The binder covered a largely hydrophobic surface of a bacterial type I site-specific deoxyribonuclease, made up of an exposed strand edge and the helices beside it. A few charged side chains bordered this surface. Every structure, and every gain or loss described here, was computed rather than measured.

Target sequence: MSNALYESDIEQLALEILKDEHDYKILYGPDISEGKYKEREYTEVILQGRLKKAVDTINDSIPDDAREEAIKKVLRTFSVSMMENNESFHRILTEGIDIKFNVGEGKSRTEKVWLIDFTNYDNNEFLAVNQFTIVENHNHKRPDIVLFINGIPLIVIELKNPIDENADVKAAFNQLQTYKQ

Starting binder, a minibinder of 68 residues: MLYVVIYPPGAKSEDKEEKRRALEDALEAAAEFLDLVLTSPDGKPELSSALEFKVGGGDFRVEIFVVR

Predicted complex (target, then binder):
């Protein structure tokens, strides 16, 4: 029917497809933001525990201090770029993060810490979260579905009601622009 | 980051299996585009077009925007 249930049906169907066809883990936004299974504050967009687990798995030959420094750099970079250009963040994702550390006897070396394993995708976690509420500068935003790789949000999906197809495509685009702020 | 807007076929489409298949195609297109963005050396594919998928006389529309 073209009533209030259509958007909910489409959202659940999308989650089923992501789970069944693409092997995504499915989580409900409130479950990870409140209560027993909480793993994030509403102001945090990166799922830091999942990022750390992935970085530790992917970069197991690199010292823990270097991995922790890489994670700190990611969190600082992402926080700065929330209101700005994502080019530096894209470079970190695709080229890795250079970390310099000491190897003894006054020598140092630079290692590259990876956030995504492009060689073995089984080392990555693919997660879809519906109803993911974000609070930024006292504004509440709730994308229908956010897709994460290793705790990093990469895709925001907005599902529109088919009856509202007559609504301007520019209105949907404008809504997406508010999520960039 | 990608912003994906998906417009399901009109409410007159009552075939749930056709809706599912069209949505599968839309999500697969978004996933392929994400893979392209993540493996592109410059990381900025120029995409501002709507992708339309046909489902038994109805179309899903998918619009993908790259966050710059």
């Amino acid at each position: 029917m073209s009533n209030a249930l259509y958007e909910s049906d489409i959202e659940q169907l999308a989650l089923e497809i992501l789970k069944d066809e693409h092997d995504y883990k499915i989580l409900y936004g409130p479950d990870i933001s409140e209560g027993k299974y909480k793993e994030r504050e509403y102001t945090e967009v990166i799922l830091q525990g999942r990022l750390k687990k992935a970085v530790d798995t992917i970069n197991d030959s690199i010292p823990d201090d270097a991995r922790e420094e890489a994670i700190k750099k990611v969190l600082r970079t992402f926080s700065v770029s929330m209101m700005e250009n994502n080019e530096s963040f894209h470079r970190i994702l695709t080229e890795g993060i250079d970390i310099k550390f000491n190897v003894g006897e006054g020598k140092s070396r630079t290692e590259k810490v990876w956030l995504i394993d492009f060689t073995n995708y089984d080392n990555n976690e693919f997660l879809a979260v519906n109803q993911f509420t974000i609070v930024e500068n006292h504004n509440h935003k709730r994308p229908d579905i956010v897709l994460f790789i290793n705790g990093i949000p990469l895709i925001v999906i907005e599902l529109k009601n088919p009856i509202d197809e007559n609504a301007d495509v520019k209105a949907a685009f404008n809504q997406l622009q508010t999520y960039k702020q | 980051m990608l912003y994906v807007v998906i417009y399901p076929p009109g409410a007159k489409s009552e075939d749930k299996e056709e809706k599912r298949r069209a949505l599968e195609d839309a999500l697969e297109a978004a996933a392929e585009f994400l893979d392209l963005v993540l493996t592109s050396p410059d990381g900025k594919p120029e995409l501002s077009s709507a992708l339309e998928f046909k489902v038994g006389g109805g179309d899903f529309r998918v619009e993908i925007f790259v966050v710059r």

The binder's first strand paired with target residues L154 to K160, while its helix lay across target L13, A14 and I17. Each variant was built on the best design so far and compared with it, and its replacements were kept only if it came out ahead.

The first variant, Y3F with V37M, was a poorer predicted binder. Binder Y3 had rested against target V156, L176 and Y179, and the backbone of binder V37 had hydrogen-bonded to target H90. Phenylalanine keeps the ring but lacks the hydroxyl. The variant could not be placed reliably, so its new contacts were unknown.

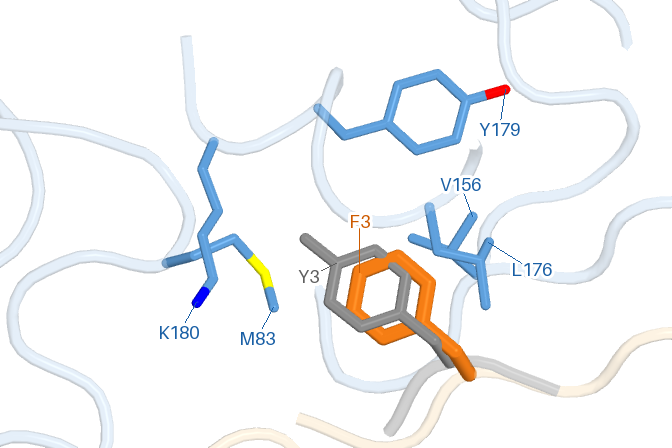
Y3F near target V156, L176 and Y179, with the old side chain in gray, the new one in orange and target residues in blue. In every panel, a dashed line is a polar contact in that particular model; some don't hold up in repeat predictions, and the text doesn't count them.

Combining Y3F, Y7H, A11L and F65L was predicted to diminish binding. Binder Y7 had lain against target K160 and binder F65 against target F173 and L176, while binder A11 had no steady partner. Shrinking aromatic side chains may have cost contact area, but the modelled complex was too uncertain to tell.

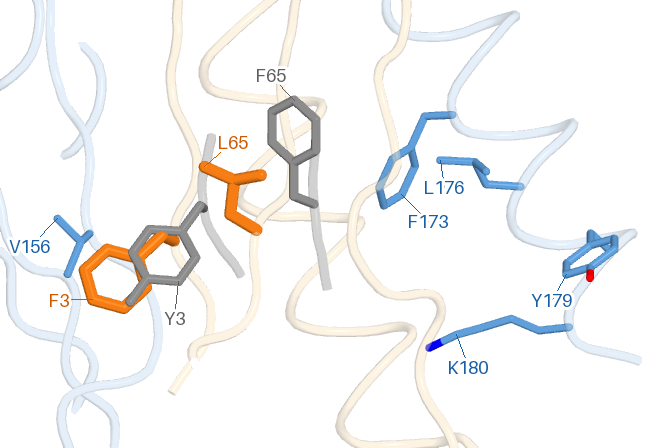
Y3F and F65L near target V156, F173, L176 and Y179.

With L2V and V4M, the design was expected to be a weaker binder. Both positions had paired through their backbones with the target strand, and binder L2 had also touched target I155. Side chains can disturb such pairing by fitting poorly beside it, although no dependable placement emerged to show this.

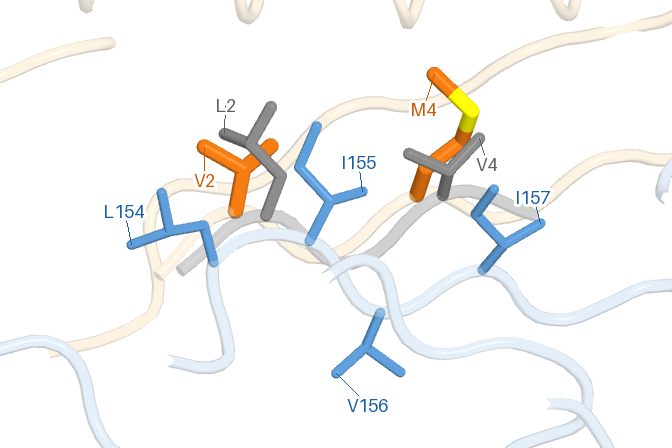
L2V and V4M beside target L154, I155, V156 and I157.

The pair L23Q and E24R gave a poorer predicted binder. Binder L23 had covered target L13, A14 and I17, a nonpolar patch ill suited to glutamine's amide. Binder E24 had sat near the like charge of target E21. Arginine could relieve that repulsion, but the variant's position on the target was unresolved.

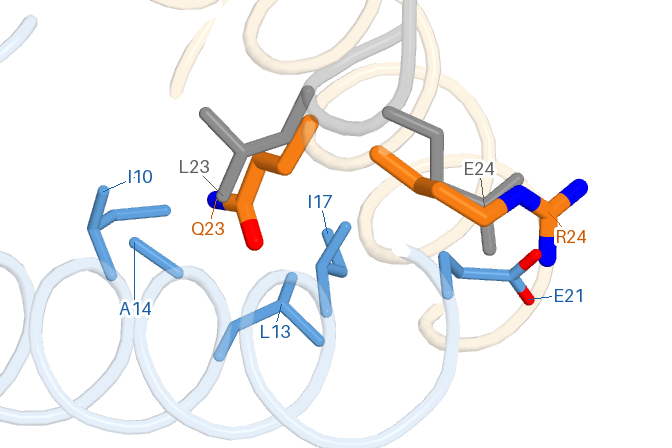
L23Q and E24R, overlaid on the earlier design's pose, near target L13, A14, I17 and E21.

P8S together with F65L was predicted to diminish binding. Binder P8 had touched target I10 and P162 just beyond the paired strand. Serine may have loosened this loop while leucine offered less surface to target F173 and L176, though the model was again unreliable.

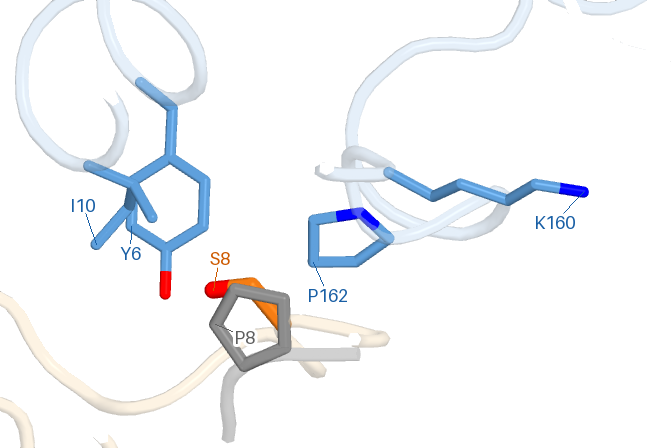
P8S near target I10, K160 and P162.

A variant carrying Y3Q and I6V was expected to be a weaker binder, and its binding mode was unclear. Glutamine removed the ring that had met target V156, L176 and Y179. Valine shortened a side chain that had reached target I157 and L159. Either could have reduced hydrophobic contact.

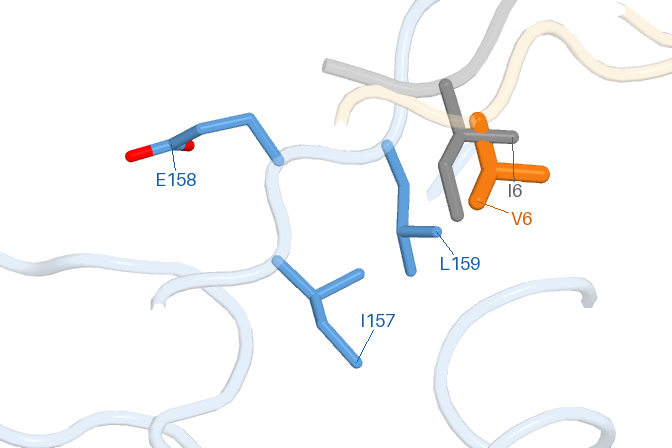
I6V beside target I157, E158 and L159.

R20H with L34A made a poorer predicted binder. Binder R20 had formed a salt bridge with target E16, which the shorter, mostly neutral histidine would struggle to keep. Alanine removed most of the side chain that had met target L154 and I155. Without a trustworthy complex, both explanations remained inferences.

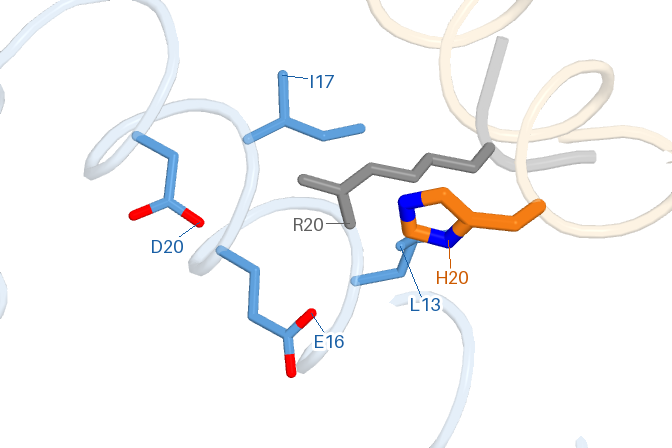
R20H, overlaid on the earlier design's pose, near target L13, E16 and I17.

Introducing L2G and L27M was predicted to diminish binding and left the docking uncertain. Glycine removed the side chain next to target I155 and could have made the pairing strand floppier. Methionine put a more flexible group where binder L27 had touched target A14 and I17.

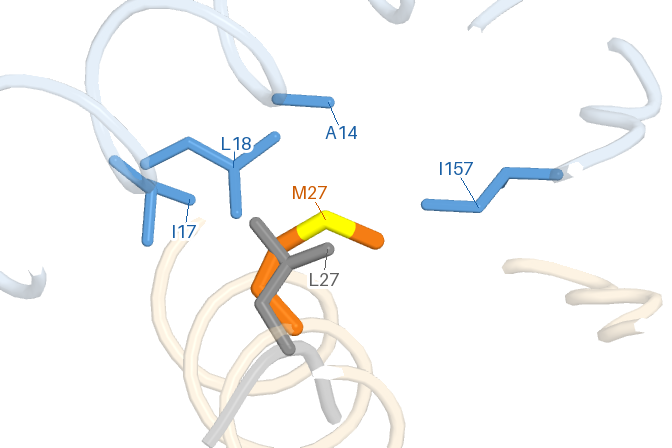
L27M near target A14, I17, L18 and I157.

Bringing together Y3F, P8S, E24R and F65L produced a poorer predicted binder, with no settled orientation. Any benefit from a positive charge near target E21 may have been outweighed by changes against target V156, P162 and F173.

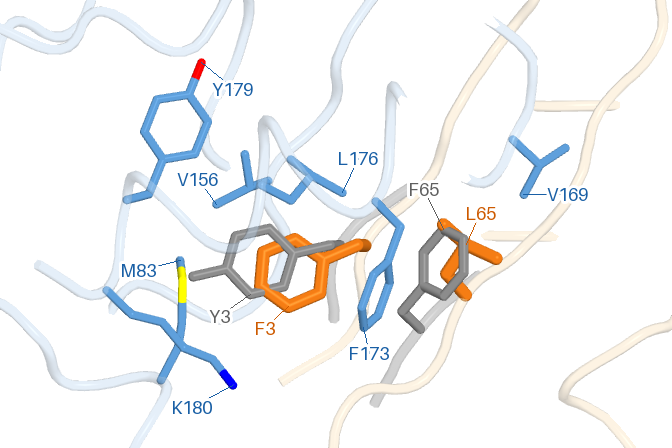
Y3F and F65L near target V156, F173, L176 and Y179.

The I6V and F65M variant was expected to be a weaker binder. Both side chains remained hydrophobic, but one offered less bulk to target I157 and L159, and the other no longer presented a ring to target F173. Their new contacts could not be established.

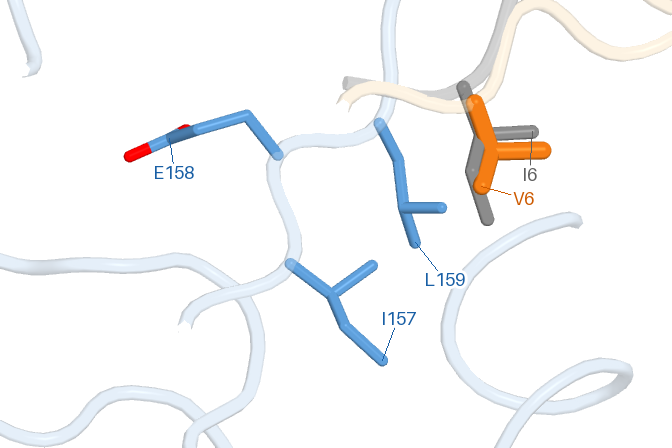
I6V next to target I157, E158 and L159.

The replacements M1F, Y3W, Y7Q and L38I were together predicted to diminish binding. Binder M1 had fitted against target P153, L154 and V156, and binder L38 had grazed a patch including target L93, I116 and F118. Larger rings at positions 1 and 3 may have crowded the strand, and glutamine removed the ring beside target K160. The model was inconclusive, and the starting sequence remained the best design so far.

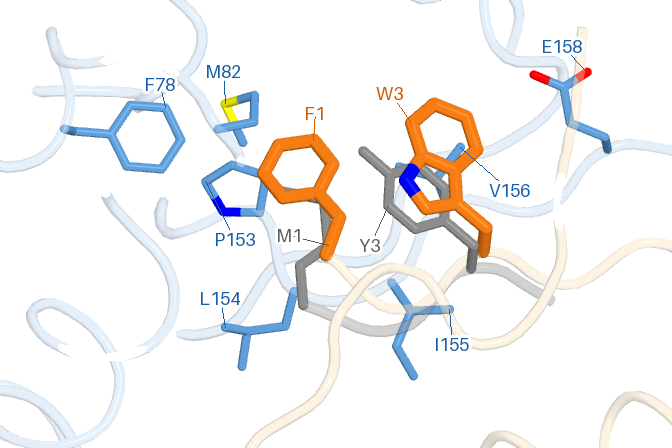
M1F and Y3W near target F78, M82, P153, L154 and V156.

Y7H with A31F gave a better predicted binder. Binder H7 stayed against target K160, as tyrosine had. Binder A31 had made no steady contact, whereas F31 reached target L18, H22, Y24, L147 and I155. Filling this largely hydrophobic pocket between helix and sheet was the likeliest source of the gain, although neither replacement was tested alone. Both were carried forward.

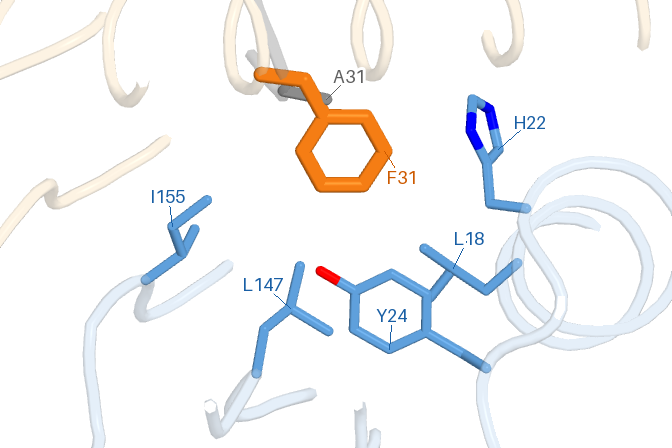
A31F among target L18, H22, Y24, L147 and I155.

Adding V5N and E14L was predicted to boost binding, and both were kept. Binder V5 had touched target K160 and L176 in the preceding design, while N5 retained only K160. Binder position 14 had no steady partner before or after, and binder P8 lost a contact with target K160. The contacts did not explain the improvement.

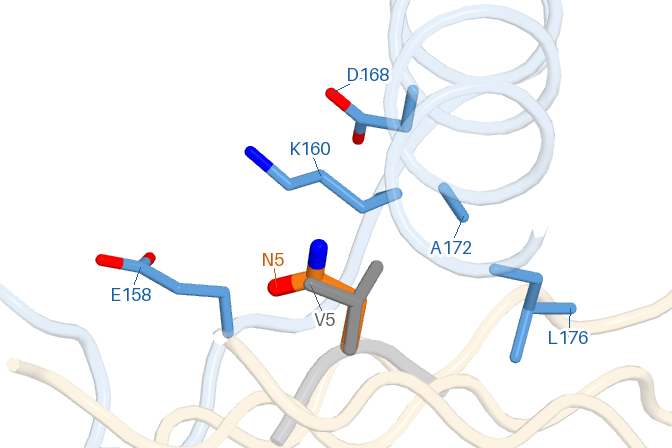
V5N near target E158, K160, D168 and L176.

With A11L and K16E added, the design was expected to be a weaker binder. Binder L11 gained a contact with target Y6 that alanine had lacked, but binder E16 lost the contact lysine had made with target L13. An extra hydrophobic contact evidently did not guarantee a net gain, and the pair was set aside.

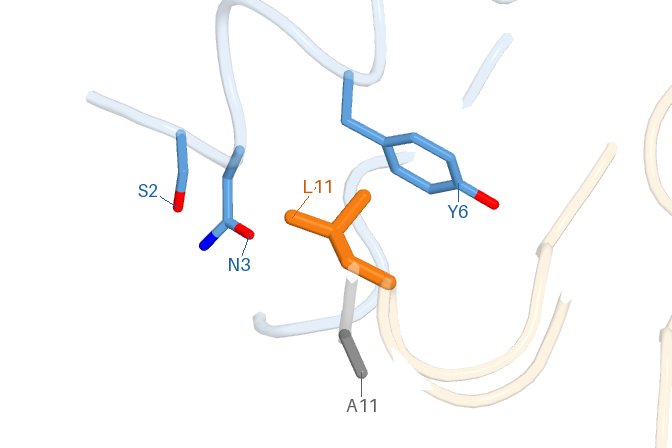
A11L near target S2, N3 and Y6.

R20I with L47I was a poorer predicted binder. Binder I20 lay against target L13 and I17 but could not keep arginine's salt bridge to target E16. Binder position 47 had no steady target contact in either form. The lost charge pair was the plausible cause, despite new contacts from binder P8 and L38.

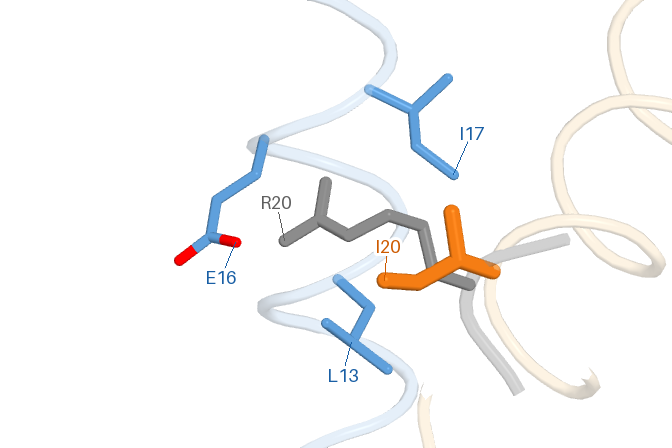
R20I near target L13, E16 and I17.

V4A and E24D were predicted to diminish binding sharply, and the complex could no longer be modelled with confidence. Binder V4 had touched target I157 from the middle of the paired strand, where alanine offers less bulk and less strand propensity. Aspartate kept the negative charge near target E21 while shortening the side chain that had met target I17. The two effects could not be separated.

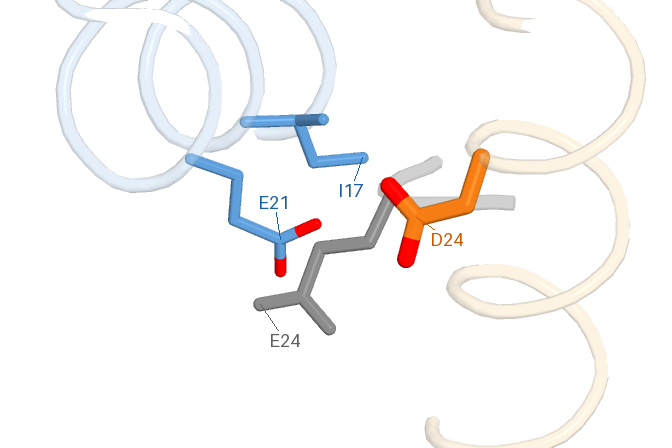
E24D near target I17 and E21.

The variant with K12S and E24R was expected to be a stronger binder, and it became the best design so far. Binder S12 gave up lysine's faint contact with target Y6. Binder R24 still lay against target I17 and E21, but now formed a salt bridge with E21 in place of a like-charge encounter. This probably helped, even though binder E28 came close to the same glutamate. The earlier variants containing E24R had different accompanying replacements and lacked F31, which may account for their poorer showing.

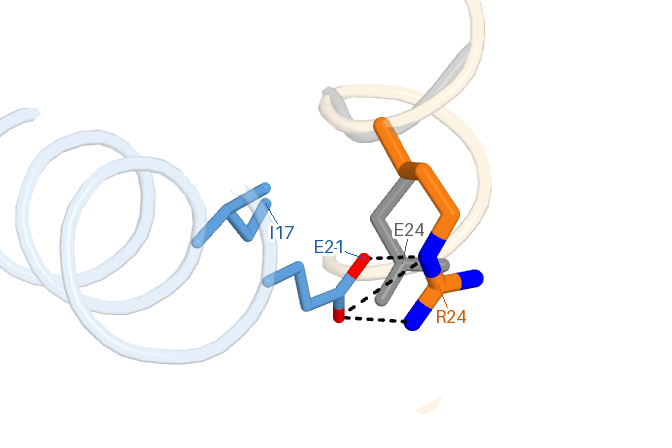
E24R beside target I17 and E21.

Adding A11L, K16E, K19V and V37M was predicted to boost binding, and all four were retained. Binder V19 settled against target L13, which lysine had only brushed. Binder E16 kept its position's contact with L13, binder L11 grazed target Y6, and binder M37 preserved the backbone hydrogen bond to target H90. The binder also shifted, bringing its L23 against target A14 and I17 and its E28 away from target E21. A11L, K16E and V37M had all appeared in poorer variants, so V19 was an appealing explanation, but the altered background and placement prevented assigning credit.

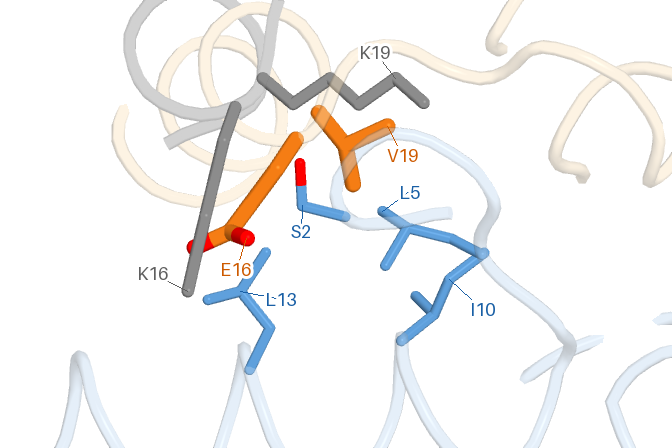
K19V and K16E near target L5, I10 and L13.

This design was the best overall and a far better predicted binder than the start, with a confidently modelled interface. It carried V5N, Y7H, A11L, K12S, E14L, K16E, K19V, E24R, A31F and V37M.

Final binder: MLYVNIHPPGLSSLDEEEVRRALRDALEAAFEFLDLMLTSPDGKPELSSALEFKVGGGDFRVEIFVVR

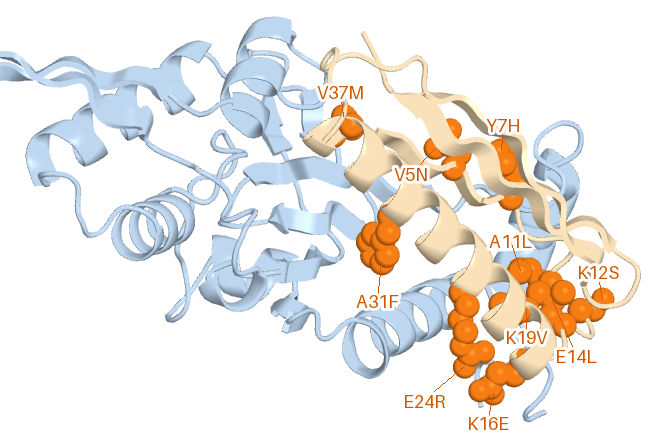
The final complex, with the target in pale blue, the binder in pale orange and side chains that differ from the start as orange spheres.

The predictions favored a binder whose positions 2, 4 and 6 paired with the target strand from L154 to K160, with substantial aliphatic side chains beside target I155, I157 and L159. Binder Y3, which in the final model touched target V156 and hydrogen-bonded to the backbone of target M83, appeared worth keeping. Along the binder's helix, the models favored nonpolar residues at 19, 23 and 27 over the target's first helix, a large aromatic at 31 in the pocket by target L18 and Y24, and leucines at 34 and 38. Arginines at binder positions 20 and 24 complemented target E16 and E21. The changes to avoid were trimming the strand's hydrophobic side chains, putting a polar group at 23, removing the positive charge at 20 and leaving an acid at 24. Because every variant combined replacements, these preferences were inferred from groups of changes rather than established for single residues.